Q: How does a binder meet a surface where greasy side chains, charged groups and loop backbone lie side by side?

A: It has to cover the nonpolar patches while giving buried polar groups partners to replace water. Here that problem is posed to an 84-residue minibinder by an amidohydrolase-related domain-containing protein from Actinomycetota. The structures, and every verdict on whether binding rises, falls or holds, are computed rather than measured.

Q: The target sequence is: MTAPGVPVLDFHARLTPGDRAPAALLAAMDEAGIGRSVVSAGGLLSLDRLSAQINDGGRADVAAGNDRVHEQCARSAGRLLPFFFADPVRDVEAYRAAAGRFRGLEISPAVHGFRLDDPAVADLITIAAAARHPVYVVTLAHPGTRTADLAGLARRCTGVPFVWGHCGHTGLDFAGLAELAPVPNVHAEISGCLTVTAVQAVRRFGVSRVLFGTEYPLQHPRVELAKAAALGLAPSELREVMAGNAGRLLGEETT

The starting binder is: GEVLVTVFFNPKFTEEAFEKILSFAKENGAVVNFYMAGDFLKHFLKKKDGRGAAASILFPNREKFEKFKKEFPEYISKILDFSS

Predicted starting complex, target first:
């Protein structure tokens, strides 16, 4: 796969533990023609445990290593843009203290097992608002973690841009698309979903609220880029999905 | 040119078929993103009540895609072709 002919900002990639993870990610980005990536901590759980928590619920009391992610991104010559991966139970004060070193916030009930209506989540969002951080959210099928709960959160926090990770958790969450598309501060991020779901995200959210992402290393960037190419967008629209929309969420001026 | 497809697998899709498809992809220059990656998909496939899986597959050319269809017909319920 050659580069898409436009600048690419990957809105969702992961830095796993290990000193070689940044170099591996940067090499994958170079091979795929990706200029910059938003990154958060990855590899917090085995895939078996993550799968069990997605299916059955549960919580891992595991530290994300946000200091490591920040340090690794600071050495990337601006190519890796760090998001703070917060556990609402433990990280409200840590995020408050560190917010200026990050470009956004990630929260995931799939890892930390919390409800989106938890008061600690509201505390994190208040900090994100003051920092002008977009908030990347993973939704599940359990009570308090659903697309309706994200819709409620986003409606209560109208000044905060929310990014709906992976367009859900099944790859084919068409009901979630319908639920979230009417909420103007929710953006659909398309890593890991099926191509038909990404097409519907464009139709329902509009070009201006859809974001390219890979979820590297769990997803291969070449397939995710081919999905974006298959959206059938005009070149100016593709530039928005591949970088422009993300740049605006990150506070970058794109005259 | 390259061929992008979504493959929906039927309930006969097994962990053994998953491994065979990964091997096929490696041998033939295809890249596979299962909609539930890696060991997560294996966990899902082990469930008694599991539904079929799906994947996005990028083939280097149509010849390799046609070879894939001939090799794995018993596991496939539907293919969506997104190539231009």
């Amino acid at each position: 796969m050659t580069a898409p002919g436009v600048p690419v900002l990957d809105f969702h990639a992961r830095l796993t533990p290990g000193d070689r993870a940044p170099a591996a990610l940067l090499a994958a980005m170079d091979e795929a023609g990706i200029g910059r990536s938003v990154v958060s901590a990855g590899g917090l759980l085995s895939l078996d445990r993550l799968s069990a928590q997605i299916n059955d619920g549960g919580r891992a009391d595991v530290a994300a290593g946000n200091d490591r992610v920040h340090e690794q991104c600071a050495r990337s010559a601006g190519r890796l843009l760090p998001f703070f991966f917060a556990d609402p139970v433990r990280d409200v004060e840590a995020y408050r203290a560190a917010a200026g070193r990050f470009r956004g916030l990630e929260i995931s009930p799939a890892v930390h097992g919390f409800r989106l209506d938890d008061p600690a989540v509201a505390d994190l969002i208040t900090i994100a608002a003051a920092a002008r951080h977009p908030v990347y959210v993973v939704t599940l099928a359990h009570p308090g973690t659903r697309t309706a709960d994200l819709a409620g959160l986003a409606r209560r926090c109208t000044g905060v841009p929310f990014v709906w990770g992976h367009c859900g958790h099944t790859g084919l969450d068409f009901a979630g698309l319908a639920e979230l598309a009417p909420v103007p501060n929710v953006h659909a991020e398309i890593s890991g979903c099926l191509t038909v779901t990404a097409v519907q995200a464009v139709r329902r959210f509009g070009v201006s609220r859809v974001l390219f992402g890979t979820e590297y290393p769990l997803q291969h960037p070449r397939v995710e880029l081919a999905k974006a190419a298959a959206l059938g967008l005009a070149p100016s629209e593709l530039r928005e999905v591949m970088a422009g929309n993300a740049g605006r969420l990150l506070g970058e001026e794109t005259t | 040119g390259e061929v992008l497809v979504t493959v929906f697998f039927n309930p006969k899709f097994t962990e053994e078929a998953f491994e065979k498809i990964l091997s096929f992809a490696k041998e033939n220059g295809a890249v596979v993103n299962f909609y539930m990656a890696g060991d997560f998909l294996k966990h899902f496939l082990k469930k008694k009540d599991g539904r079929g899986a799906a994947a996005s597959i990028l083939f280097p050319n149509r010849e390799k895609f046609e070879k894939f269809k001939k090799e794995f017909p018993e596991y496939i319920s539907k293919i969506l072709d997104f190539s231009s």

Call the best design so far the template. Mutations are in the binder, and the partners named are the target's. What about A37E with F82Y, both in loops? Ala37 has no steady partner, while Phe82 rests on Thr195 and Val196.

A: This variant is expected to be a much weaker binder. Glu37 grazes Leu218, and Tyr82 keeps Thr195 while hydrogen bonding to the Val196 backbone. An unpaired charge beside leucine may be costly, but either mutation could be responsible.

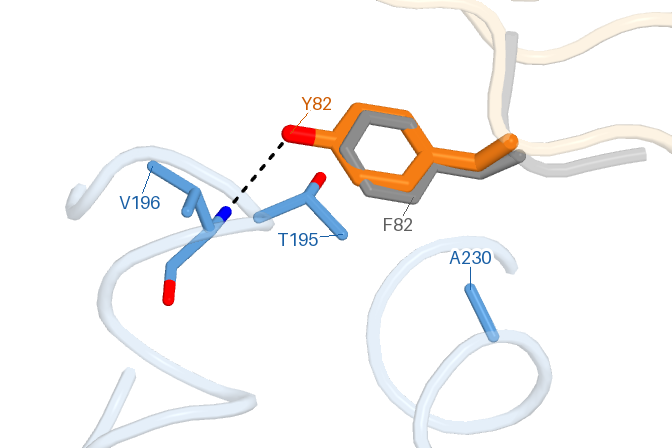
F82Y near Thr195, Val196 and Ala230, with the old side chain gray, the new one orange and target residues blue. These views use one predicted model apiece and draw its polar contacts as dashes; only those that persist from model to model count as bonds in the text.

Q: And L4Q with F8M, in the first strand? Leu4 touches Ala226, and Phe8 touches Leu194.

A: A much weaker binder is expected, with no reliable placement on the target. Disturbing two nonpolar contacts together is a plausible cause.

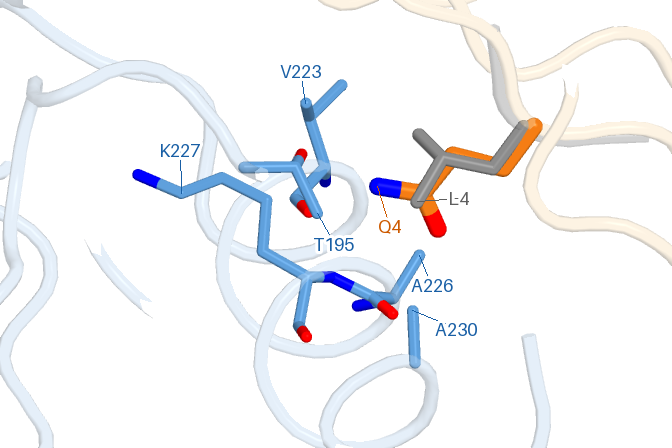
L4Q, overlaid on the earlier design's pose, near target Val223, Ala226 and Lys227.

Q: What does A37G do alone, at that loop position without a steady partner?

A: It is expected to make a stronger binder, and becomes the template. Gly37 only brushes Leu218 and Gln219, so contacts explain little. Glycine may let the loop take a shape that side chains hinder.

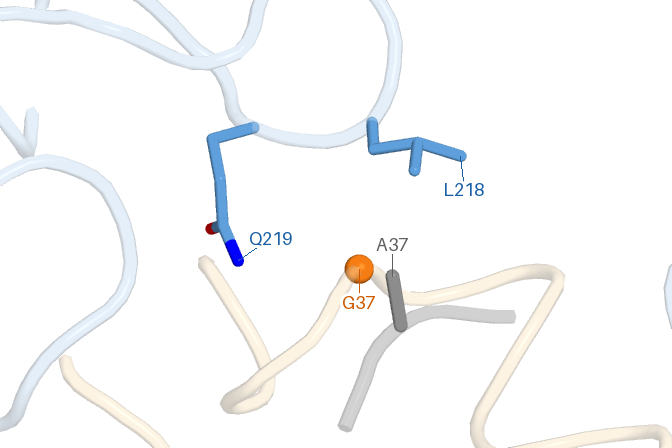
A37G beside target Leu218 and Gln219.

Q: How about F44Y with S56G? Phe44, in the second helix, lightly touches Ser51 and Asn55. Ser56, in the third strand, skims Thr195 and Val223.

A: The pair is expected to give a much weaker binder. Tyr44 has no lasting contact, Gly56 skims only Val223, and binder His43 moves from Leu47 to Ser51. Glycine may loosen the strand, though the tyrosine could also matter.

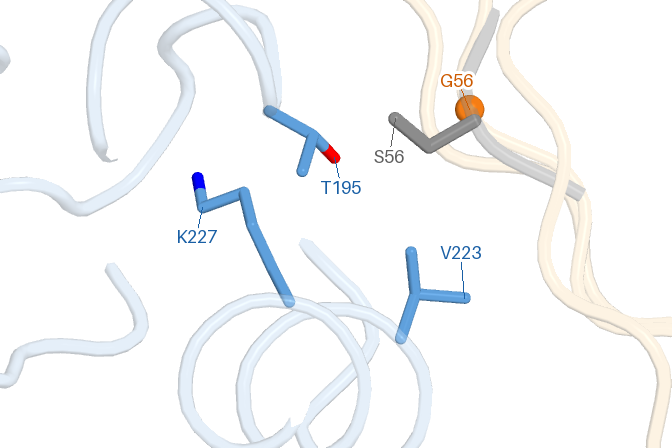
S56G near target Thr195, Val223 and Lys227.

Q: In the template's loop, Tyr35 now lies against Thr170 and Asp39 against Leu47. What follows from Y35S with D39M?

A: The expectation is a stronger binder, and both mutations join the template. Ser35 touches Leu194, and Met39 covers Leu218 and Gln219. Binder Met36 gains packing against His166 and Gly192, plus a backbone hydrogen bond with the latter. Shedding a ring and a charge probably lets the loop settle closer.

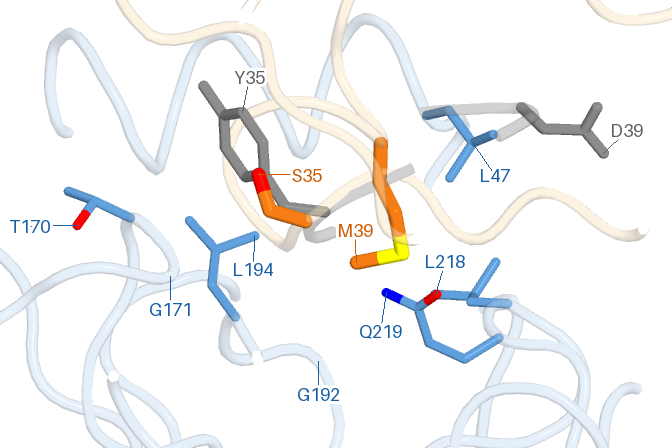
Y35S and D39M among target Leu47, Thr170, Leu194, Leu218 and Gln219.

Q: Take N33S with K47L. Asn33, in the second strand, hydrogen bonds to Gln219, Glu224 and the His220 backbone. Lys47, in the second helix, forms a salt bridge with Asp56.

A: That is expected to be a far weaker binder. Ser33 keeps two of those bonds but loses Glu224, and Leu47 trades the salt bridge for contact with Asn55. Leaving two target carboxylates without these partners likely hurts.

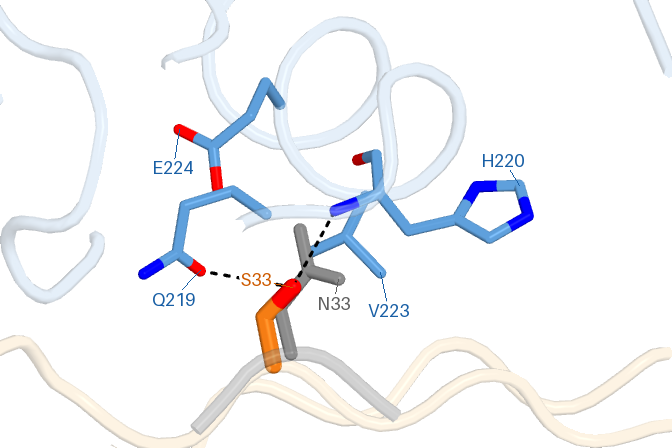
N33S with target Gln219, His220, Val223 and Glu224.

Q: What of F34Y with A54F? Phe34, in the second strand, bonds to Gln219 through its backbone, and Ala54, in the third, sits against Leu194.

A: A far weaker binder is predicted. Tyr34 keeps the bond and Phe54 reaches Leu172 as well as Leu194, but binder Thr6 and Phe8 lose Leu194, and binder Asn33 loses its bond to Gln219. The added ring seems to crowd out its neighbours.

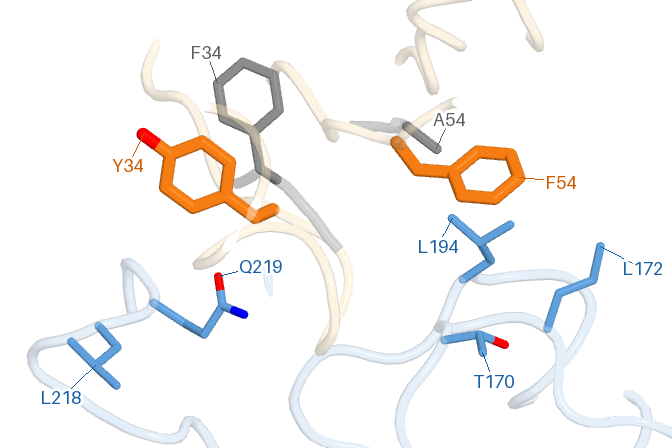
A54F and F34Y near target Leu172, Leu194 and Gln219.

Q: And N33R with F82R, replacing Asn33's hydrogen-bonding amide and the ring on Thr195 and Val196?

A: This one is expected to be a much weaker binder, and its bound position is uncertain. Two long, charged side chains may fit poorly in those spaces.

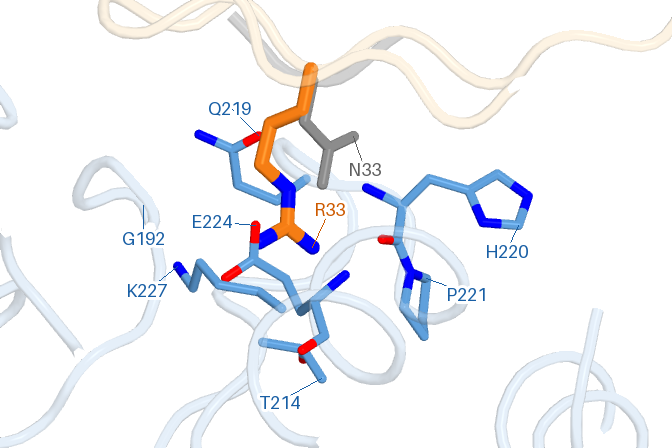
N33R, overlaid on the earlier design's pose, near target Gln219, His220 and Glu224.

Q: What happens with M36K, where the loop methionine meets His166 and Gly192?

A: Predicted binding is about the same, so the template stays. Lys36 retains the backbone bond to Gly192, lies along His166 and His169, and forms a salt bridge with Glu215. That pairing may just repay the cost of taking a charge out of water.

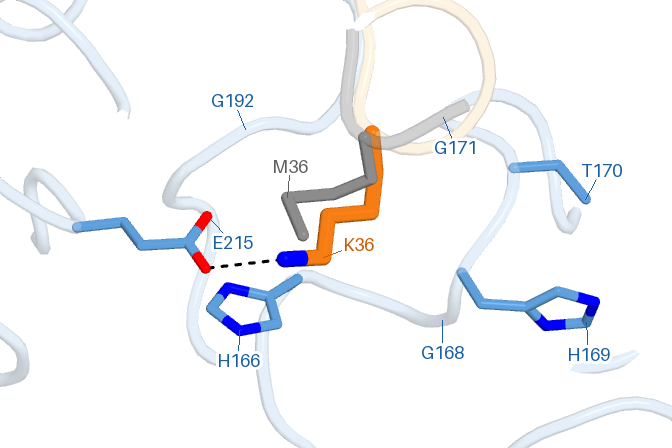
M36K among target His166, His169, Gly192 and Glu215.

Q: How does F34M with F40W fare? Phe34 has its backbone bond to Gln219, and loop residue Phe40 covers Leu47, Leu50, Ser51 and Ile54.

A: It is expected to be a comparable binder, and is not carried forward. Met34 preserves the bond, and Trp40 keeps all but Leu47. Both remain large and hydrophobic, which probably suffices.

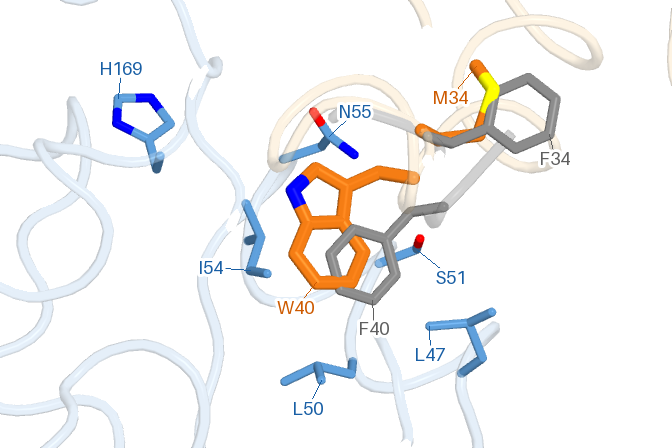
F40W and F34M with target Leu47, Leu50, Ser51 and Ile54.

Q: Consider N33Y with G37Q. Asn33 holds Gln219, His220 and Glu224, while Gly37 now grazes His169 and Thr170.

A: Expect a much weaker binder, without a dependable pose. Added bulk could disrupt either the hydrogen bonds or the loop's shape.

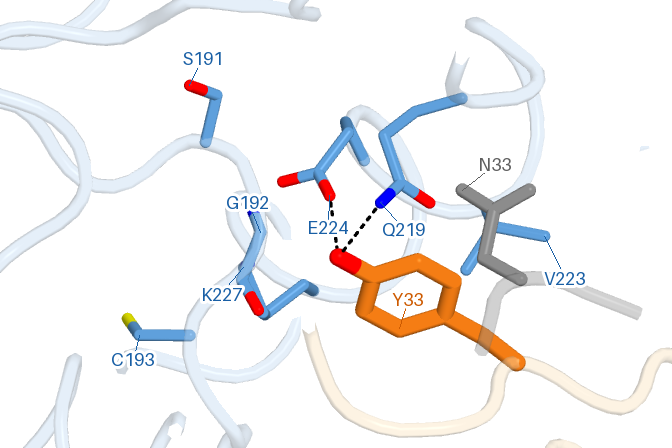
N33Y near target Gln219, Val223 and Glu224.

Q: What about F8D with M36S, where Phe8 covers Leu194 and Met36 meets His166 and Gly192?

A: The result is expected to be a far weaker binder. Ser36 still bonds to Gly192 and touches His169, but Asp8 has no steady partner, and binder Thr6 and Ala54 also lose Leu194. A carboxylate probably suits that greasy patch poorly.

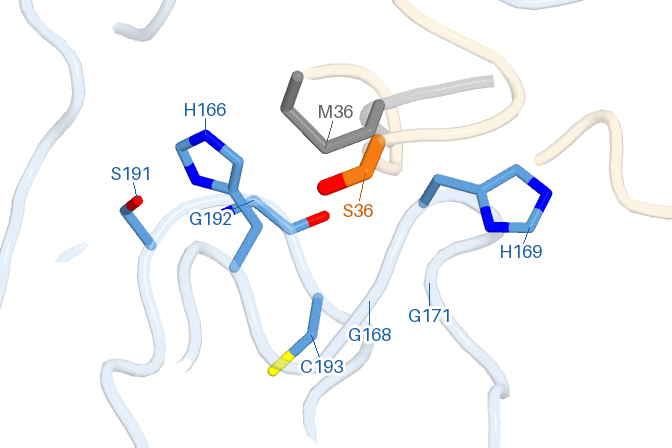
M36S near target His166, His169 and Gly192.

Q: And L4V with F82A? Leu4 rests on Ala226, and Phe82 on Thr195 and Val196.

A: Here too, a much weaker binder is expected. Val4 keeps Ala226, and Ala82 keeps only Thr195. New contacts elsewhere, including binder Leu80 on Val196, apparently cannot replace the lost nonpolar bulk.

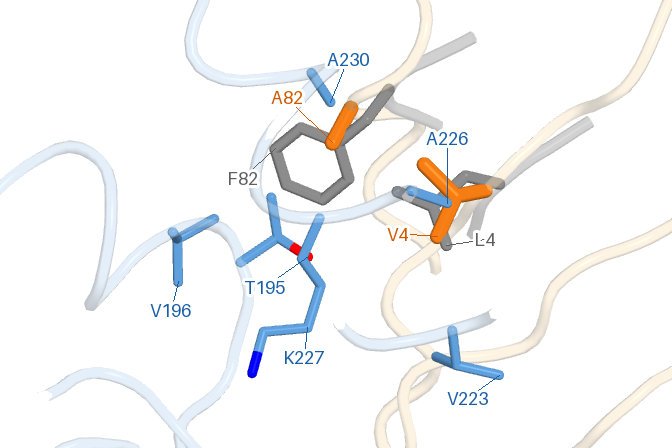
L4V and F82A facing target Thr195, Val196 and Ala226.

Q: What comes of F40S with H43S? Phe40 spans the target helix from Leu47 to Ile54, and His43, in the binder's second helix, touches Ser51, Ala52 and Asn55.

A: Expected binding is essentially unchanged, and the template stands. Ser40 hydrogen bonds to Asp48 and, through its backbone, Ser51. Ser43 bonds to Asn55 and the backbones of Ser51 and Ala52. These gains may offset the lost packing and the loss of binder Met36's backbone bond to Gly192.

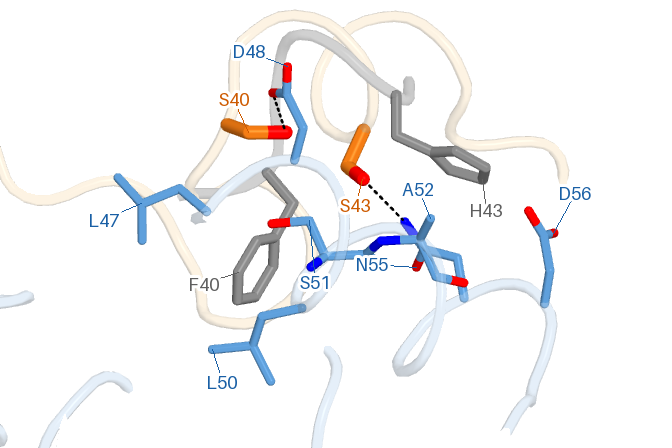
F40S and H43S along target Asp48, Ser51, Ala52 and Asn55.

Q: Phe34 reaches Gln219 through its backbone. What does F34A do?

A: It is expected to yield a weaker binder. The bond survives, while binder His43 loses Asn55 and binder Leu58 gains Val223. Since methionine is tolerated here, a large side chain may support the binder's own structure.

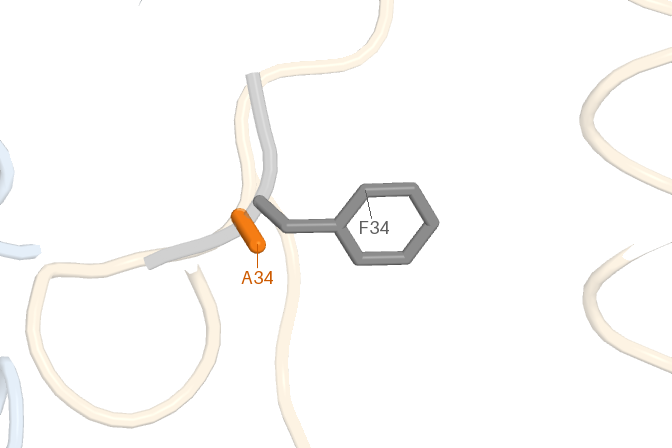
F34A, with no target residue close enough to draw.

Q: And H43N, at the helix position touching Ser51, Ala52 and Asn55?

A: A similar binder is expected, so histidine stays. Asn43 touches and hydrogen bonds to Ser51, perhaps compensating for its narrower reach.

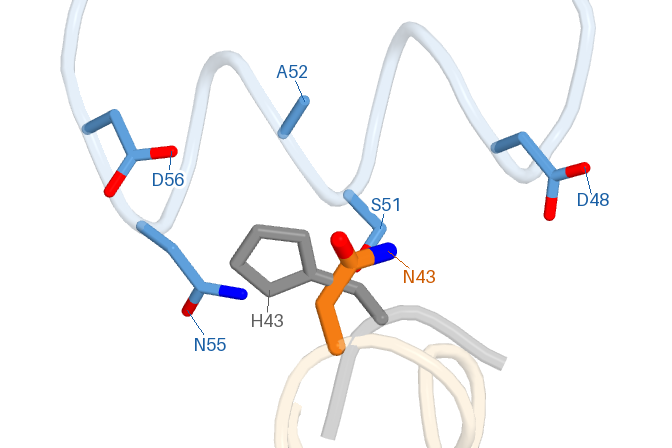
H43N beside target Ser51, Ala52 and Asn55.

Q: How about L4F with V31L? Leu4 touches Ala226, and Val31, in the second strand, touches His220 and Val223.

A: This variant is expected to be a stronger binder, and becomes the template. Phe4 spans Ala226, Lys227 and Ala230, while Leu31 adds Arg222. Binder Gly37 gains a backbone bond with His169, and binder Phe82 shifts from Val196 to Ala230. Fuller coverage of the target helix likely helps, though neither mutation can be credited alone.

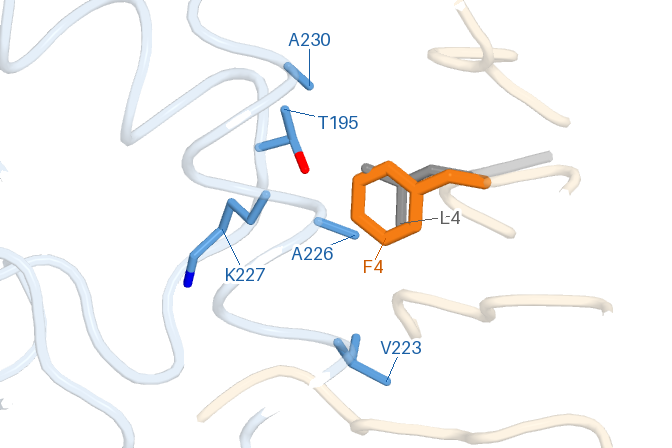
L4F against target Ala226, Lys227 and Ala230.

Q: Which design comes out best overall?

A: The one carrying A37G, Y35S, D39M, L4F and V31L, expected to be a much stronger binder than the start, with a confidently modelled interface.

Its sequence is: GEVFVTVFFNPKFTEEAFEKILSFAKENGALVNFSMGGMFLKHFLKKKDGRGAAASILFPNREKFEKFKKEFPEYISKILDFSS

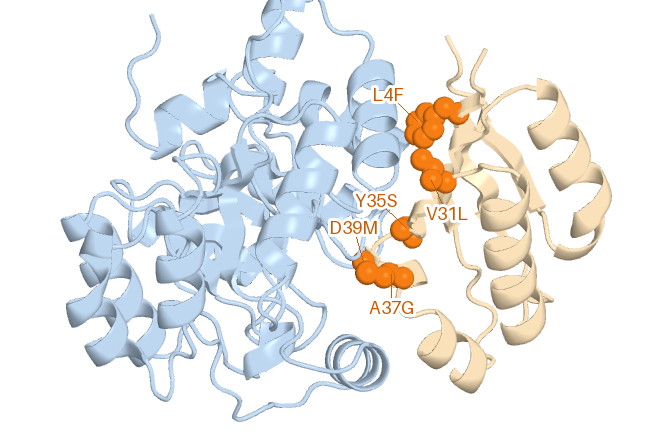
The final complex, with the target pale blue, the binder pale orange and side chains that differ from the start as orange spheres.

Q: So what does this target want from a binder?

A: The predictions favor substantial hydrophobic side chains at binder positions 4, 31 and 82, along the target helix from Arg222 to Ala230, and Phe8 with a small Ala54 around target Leu194. Between these patches, binder Asn33 supplies a compact amide for target Gln219, His220 and Glu224.

In the binder's loop, they favor Gly37 and the Ser35 and Met39 pair, with backbone bonds to target His169 and Gly192, and a large residue just before it at 34. Positions 36, 40 and 43 accept polar replacements that find partners. The changes to avoid, mostly inferred from paired mutations, are charge or crowding near target Leu194, replacing Asn33, and trimming the nonpolar side chains at 4 and 82.